# Tuning a minibinder against a bacterial HORMA domain protein

The surface this binder covered on its target, a bacterial HORMA domain-containing protein, was made of strands, the loops around them and a neighboring helical patch. It offered exposed backbone for hydrogen bonding, two tryptophans and several charged side chains. The binder was an 89-residue miniprotein. Nothing was tested at the bench: all structures and all effects on binding were computed.

Target sequence: MTSVAVNTYTYSVTYVADNILKSLKDIIRLSGLNPSEFVGDWETNMRGIQTWLSTGDLETVKLEIYDPKTNTLIFRWDIDISYGSSDGDGSFWTDTEQLKYAIKKAGLAPSEARYRMLVHTKPGRPDVIGWSRTSGRSTEGMVRQSLGTTVEHSGLGARTSYLRRA

Starting binder sequence: MKKREFLGLLLKFKNPEAAMEVRKLLLKNEDGIKKVYFYESPTSLAVIFKSDEDDNEIVPNNNKISKKEIKEYFLEEFGIDLTDYLKEE

Here is the predicted structure of the unmutated complex.
């Protein structure tokens, strides 16, 4: 493998990680919530996501939007990672208009809703400072709506969906 | 405060001497500690905890963990009082 190929993958990781976080920020804001807390976590989030993307261990990034009184999900947004063995020409795109349209369709969260980001990884992922073990909130009674691929760079891509109550 | 299953924490100290002292204490109590090292500063320690399960689902812990919770955790788990060592902010 040449040094050019290694540099291309590093650039793809940075591009996709950045767009994942920007997408989550947009989801929070367009769902009617204040993204300040998410922006405050940016460095920690980026450090983890970049690391696990680069090692191929990141499988899903999840944004829970939940009712803090009942500790139940209102929405959950999933960004699933696709790892390719693409030769990649260095082309990439982000379909931000598709994402914004889908967020408007999903609807606003109640003003009291809270949110948190969590991730699902493969076993044996590298250690990264600032993370804890967790369990996702129940998805019982929810249905999934898929948007398809929303970020892609040289075979490294992200597919977005969300869960809502039926 | 209930026990947290931290995978890794960043601790910030008043000065390098405080960080060095706490590092020494943590290394003596390594049953729960996987790794302790200075991170980007002589006043900051990364503490990586041992885990014996498949922890495939994880969450950033930065804004959810108060200094009080950190102090209580280290006192309960390791018998270490961090009060006089941690940066005041």
């Amino acid at each position: 493998m040449t040094s050019v190929a290694v540099n291309t993958y590093t650039y793809s990781v940075t591009y996709v990680a950045d767009n994942i976080l920007k997408s989550l920020k947009d989801i929070i804001r367009l769902s009617g919530l204040n993204p300040s807390e998410f922006v405050g976590d940016w460095e920690t989030n980026m450090r983890g996501i970049q690391t696990w993307l680069s090692t191929g261990d990141l499988e899903t990034v999840k944004l829970e939007i939940y009712d803090p009184k009942t500790n139940t999900l209102i929405f959950r947004w999933d960004i699933d990672i696709s790892y390719g063995s693409s030769d990649g020409d260095g082309s990439f795109w982000t379909d931000t208009e598709q994402l914004k349209y889908a967020i408007k369709k999903a609807g606003l969260a109640p003003s009291e809703a809270r949110y948190r980001m969590l991730v699902h990884t493969k076993p044996g992922r590298p250690d990264v400072i600032g993370w804890s073990r967790t369990s996702g909130r129940s998805t019982e009674g929810m249905v999934r709506q898929s948007l398809g691929t929303t970020v892609e760079h040289s075979g490294l891509g992200a597919r977005t969906s969300y869960l809502r109550r039926a | 405060m209930k026990k947290r299953e931290f995978l890794g924490l960043l601790l910030k100290f008043k000065n390098p001497e405080a960080a060095m002292e706490v590092r020494k204490l943590l290394l003596k109590n390594e049953d729960g500690i996987k790794k302790v090292y200075f991170y980007e500063s002589p006043t900051s320690l990364a503490v990586i905890f041992k885990s014996d399960e498949d922890d495939n689902e994880i969450v950033p812990n930065n804004n959810k963990i108060s200094k009080k919770e950190i102090k209580e955790y280290f006192l309960e788990e390791f018998g270490i009082d961090l009060t006089d060592y941690l940066k005041e902010e």

In the starting model, the binder's first strand paired with target G130 and W131 through residues 7 and 8. Its fourth strand, residues 57–60, ran along target V119 and S132–T134, with I58 nestled among W52, V119, R125 and W131. Each mutant was built on the best design so far and compared with it, beginning with the starting binder.

1. In the E5K/Y37L/N61D mutant, the binder's predicted hold on the target was weaker. Lysine at position 5 gave up the salt bridge to target R133, and aspartate at 61 no longer packed against target G130 and W131. L37 made no lasting contact, though the tyrosine had only grazed the target. The first two losses were plausible causes, but neither was tested alone.

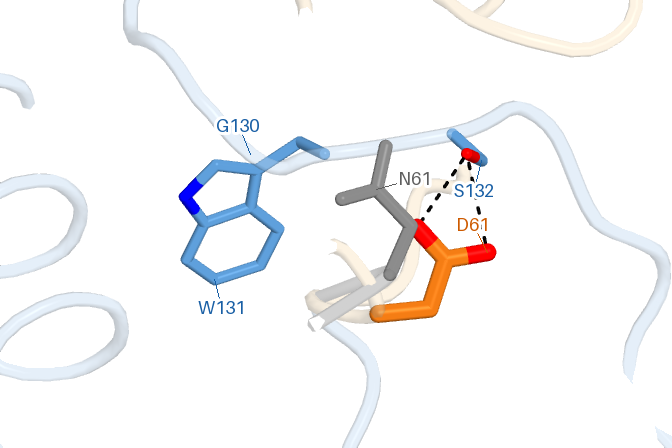
N61D beside target G130, W131 and S132, with the old side chain in gray, the new one in orange and target residues in blue. Here and below, any dashes link polar atoms that lie close in one sampled model; some don't hold up in repeat predictions, and the text doesn't count them.

2. Y37M/I48R/D55R seemed to diminish predicted affinity sharply, and the binder could no longer be placed with confidence. D55 had formed a salt bridge with target R133, and I48 had rested against target D127. An arginine at 55 may have been repelled by R133 and nearby R125, although that remained a guess without a reliable structure.

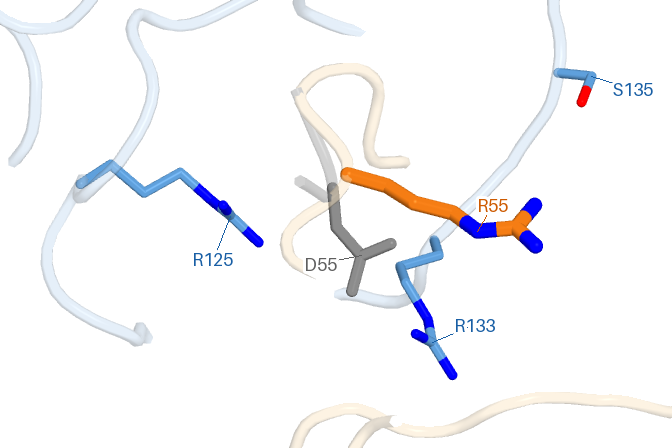
D55R with target R125, R133 and S135.

3. Predicted affinity for L7M/L10F/E57Q went far down, again with no trustworthy complex. L7 had lain against target S132 and R133, L10 against I129, and E57 had paired its charge with target K62. Glutamine cannot form that salt bridge, but the two reshaped hydrophobic side chains could equally have been responsible.

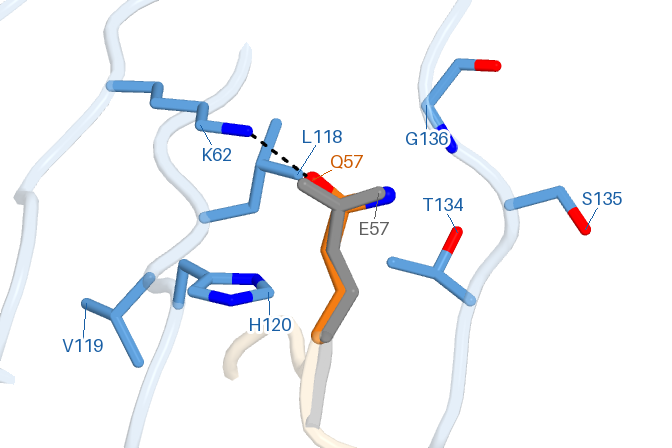
E57Q among target K62, L118, H120 and T134.

4. With G8F/N56W/K64D, the modelled hold was much weaker and the binding position uncertain. G8 had hydrogen bonded to the backbone of target G130 and W131, a close approach that probably left little room for a phenyl ring. The mutant also put a bulky indole where N56 had met target P123, and reversed the charge of K64, which had only brushed target R116.

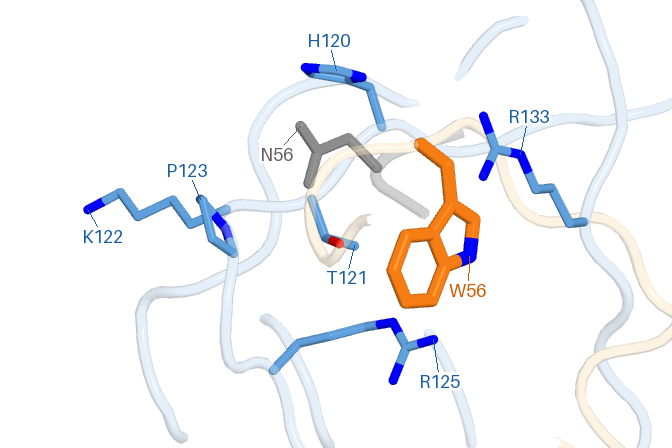
N56W near target T121, P123 and R125.

5. G8S seemed to enhance affinity in the model, and it became the best design so far. Serine kept the backbone pairing with target W131, hydrogen bonded to the backbones of V128, G130 and W131, and touched I129. A small hydroxyl apparently suited this stretch of exposed backbone. Elsewhere, binder Y37 settled against target I129 and binder S51 bonded to R133.

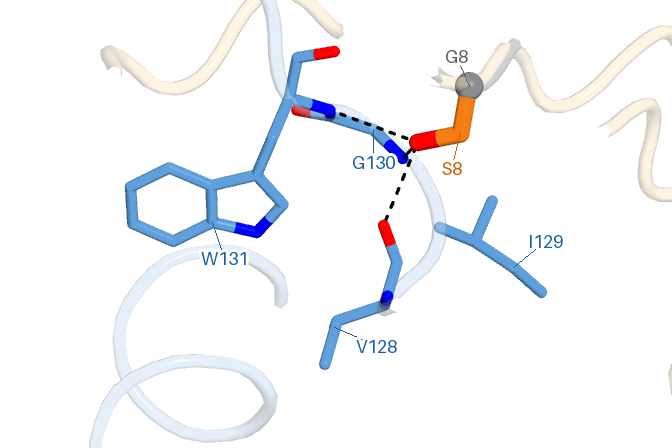
G8S beside target V128, I129, G130 and W131.

6. Predicted affinity for L7I stayed about the same, and the substitution was not kept. Isoleucine preserved the backbone bond to target W131 and the packing against S132 and R133, losing only leucine's packing against W131. Either aliphatic shape appeared to serve.

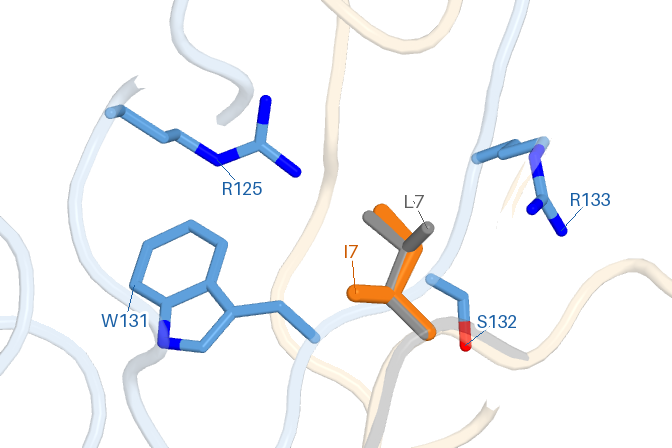
L7I with target R125, W131, S132 and R133.

7. In the I48V mutant, the computed hold was essentially unchanged, so isoleucine stayed. The shorter valine still reached target D127. Binder K64 gained a salt bridge to target D41 while binder S51 lost its bond to R133, with no clear net effect.

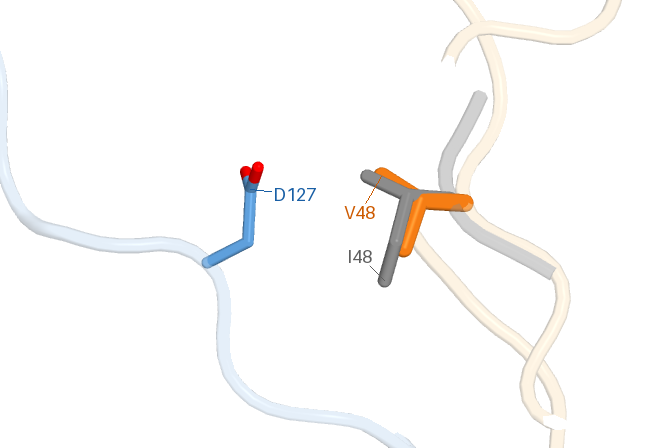
I48V next to target D127.

8. S8K seemed to diminish predicted affinity severely, leaving no dependable model of the complex. Serine had fitted closely against the backbone of target V128–W131, where a long, charged lysine probably had no room. This single substitution supported the suspicion raised by phenylalanine that position 8 needed to be small.

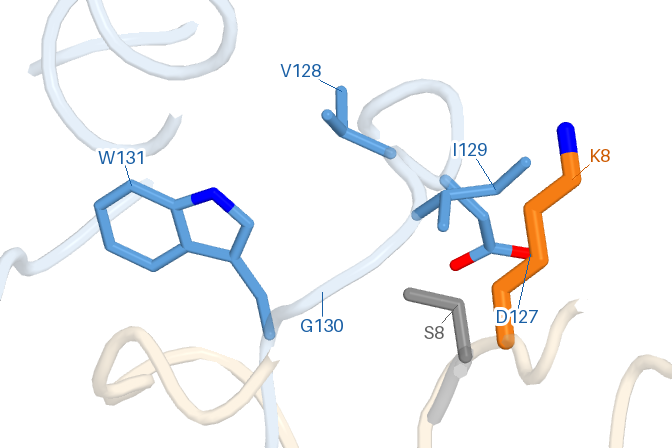
S8K beside target D127 through W131.

9. Predicted affinity for I48L/I58L/N61I fell steeply. L48 still touched target D127, and L58 kept most of isoleucine's neighbors, apart from target S132. I61 retained the backbone bond to target G130 but exchanged asparagine's hydrogen bonds to W131 and S132 for nonpolar contact. Binder V59 also slipped off target L118. These modest changes did not readily explain so large a drop.

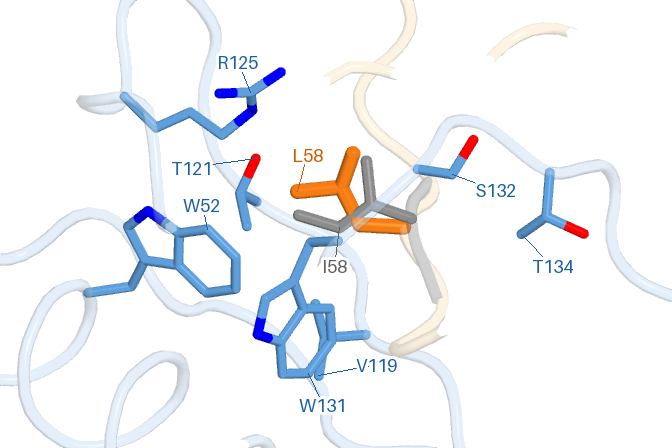
I58L among target W52, V119, R125, W131 and S132.

10. In the L7I/A46G/N62Q mutant, the predicted hold was stronger, and all three substitutions were carried forward alongside S8. I7 behaved as it had alone. Glycine at 46 almost withdrew from target I129, which binder I48 now reached, and Q62 leaned on target T44 in place of hydrogen bonding to it. Since L7I had been neutral by itself, the gain probably involved one or both of the others.

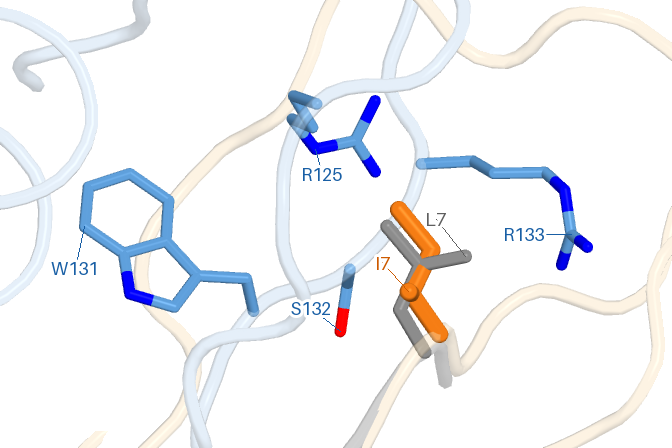
L7I against target W131, S132 and R133.

11. I58W seemed to reduce modelled affinity greatly. The indole reached target T121 and R133 and added a hydrogen bond to T121, but lost contact with S132. Meanwhile, binder I7 came away from target S132 and R133, and binder D55 lost its backbone bond to R125. In this setting, the larger ring apparently made its contacts at its neighbors' expense.

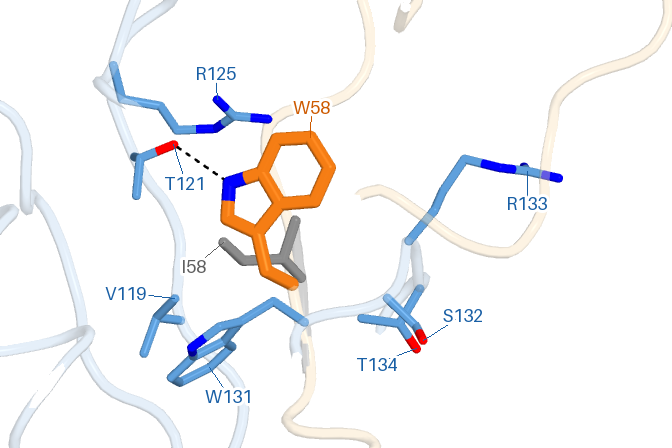
W58, from I58W, among target V119, T121, R125, W131 and R133.

12. Predicted affinity for S8G/I48L/I58L held roughly level, and the best design so far stood. Glycine gave up serine's extra contacts but paired with the backbone of target G130 and W131. L48 added target V128 to its contacts, and L58 traded S132 for R133. The two leucines, both present in mutant 9, were therefore tolerable in different company.

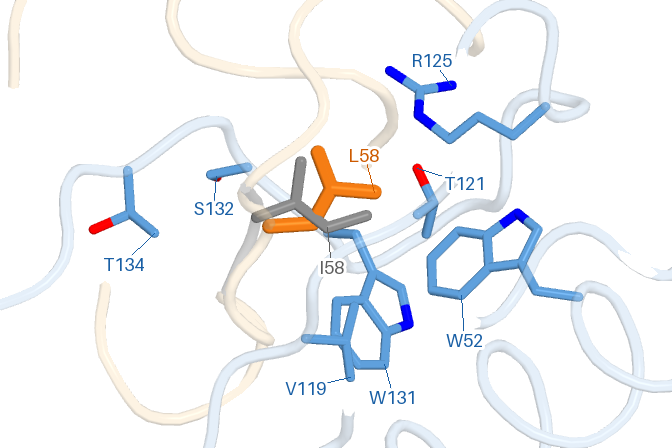
I58L with target W52, V119, R125 and W131.

13. With I48V, the binder's modelled hold was again about unchanged, and the substitution was set aside. Valine kept target D127 but fell short of I129, while binder K35 picked up a salt bridge to D127. Position 48 looked forgiving of small aliphatic changes.

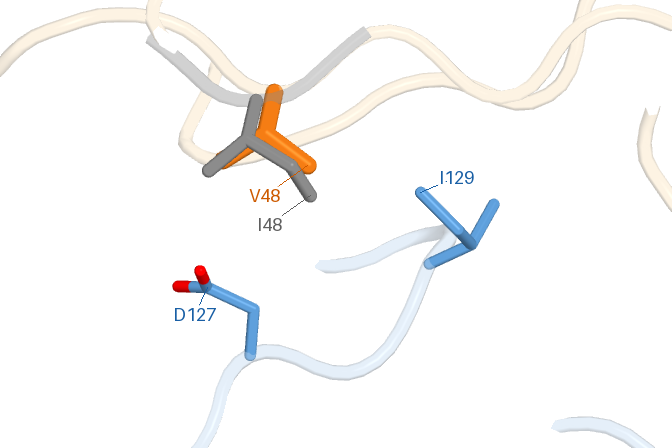
I48V near target D127 and I129.

14. G46L seemed to cut predicted affinity drastically. Leucine pressed against target I129, which glycine had hardly reached, but binder K34 lost its salt bridge to target D127, Y37 its contact with I129, and Y39 its hydrogen bond to R47. The added bulk may have propped this side of the binder away from the target.

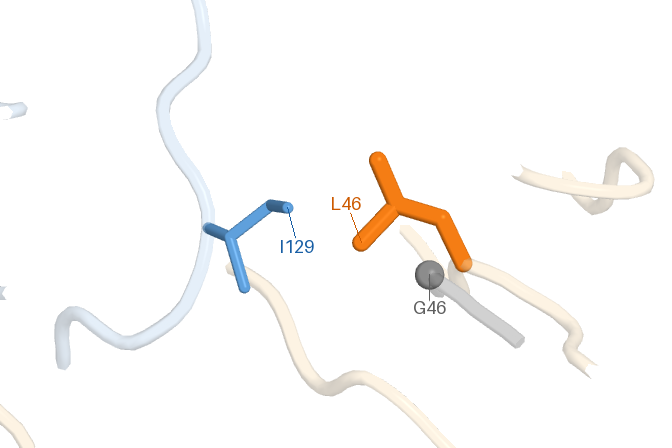
G46L facing target I129.

15. Predicted affinity for Y37I/N56H/I58S stayed about the same, and the mutant was not adopted. I37 let go of target I129, while H56 added contact with target H120 and another bond to T121. S58 abandoned all of isoleucine's packing, yet kept the backbone bond to target V119 and hydrogen bonded to R125. The new contacts may have offset the lost hydrophobic ones.

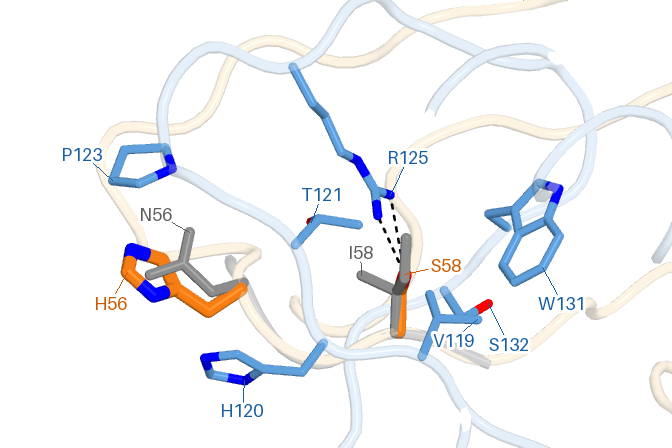
I58S and N56H with target V119, H120, T121, P123 and R125.

16. In the S8G/D55S/N61I mutant, the computed hold was stronger, making it the best design so far. G8 paired with the backbone of target G130 and W131. S55 lost aspartate's salt bridge, by then with target R125, but kept the backbone bond to that residue. I61 lay across target G130, W131 and S132, and binder I7 and Y39 gained contact with target D127 and R47, respectively. No substitution could be credited alone, and N61I had also appeared in the much poorer mutant 9, so context seemed to matter.

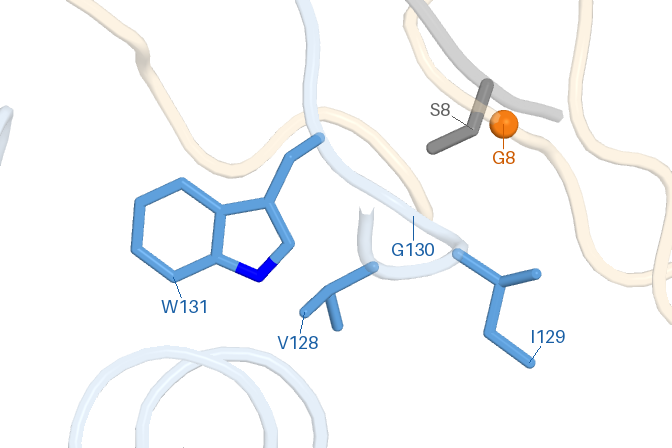
S8G beside target V128, I129, G130 and W131.

17. I58W seemed to leave predicted affinity intact on this background, and isoleucine was retained. Tryptophan kept all the previous contacts and added packing and a hydrogen bond with target T121. Binder G8 lost its backbone bond to target W131. Binder I7 again left target S132 and R133, but this time found W52, R125 and V128, which may explain why the ring was tolerated here and not in mutant 11.

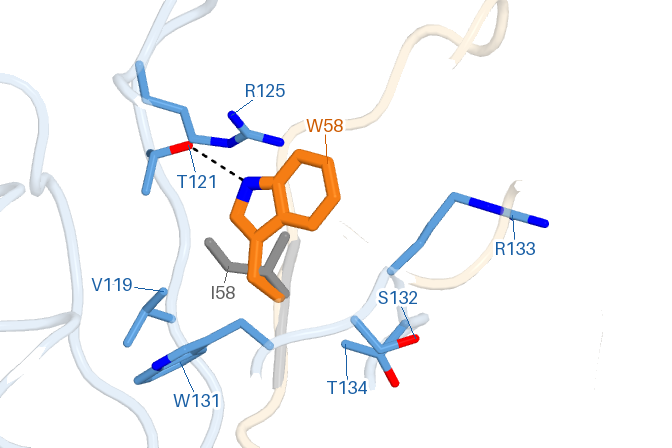
I58W among target V119, T121, R125, W131, S132 and R133.

The best design overall was mutant 16, which carried L7I/A46G/D55S/N61I/N62Q, with position 8 back at glycine. Its interface was modelled with confidence, and its predicted binding was far better than that of the starting binder.

Final binder sequence: MKKREFIGLLLKFKNPEAAMEVRKLLLKNEDGIKKVYFYESPTSLGVIFKSDEDSNEIVPIQNKISKKEIKEYFLEEFGIDLTDYLKEE

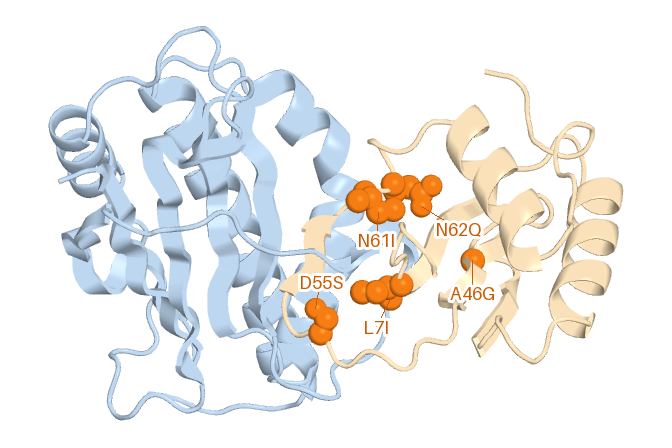
The final complex, with the target in pale blue, the binder in pale orange and side chains that differ from the start as orange spheres.

For this target, the predictions favored an interface built on backbone pairing: binder positions 7 and 8 against target G130 and W131, and 56–59 against T121, V119, S132 and T134. They favored small residues at the close approaches, with glycine or serine at binder position 8 and glycine or alanine at 46. Aliphatic side chains suited 7 and 48. Isoleucine was the dependable choice at 58, beside target W52 and W131, where other residues were tolerated only in some combinations.

Around that core, the favored design kept binder E57 opposite target K62 and binder K34 opposite target D127, together with serine at 55, isoleucine at 61 and glutamine at 62, none tested individually. The clearest things to avoid were lysine at 8 and leucine at 46, both probably too bulky. Positive charges at 5 or 55, facing target R133, were also suspect, though they appeared only alongside other substitutions.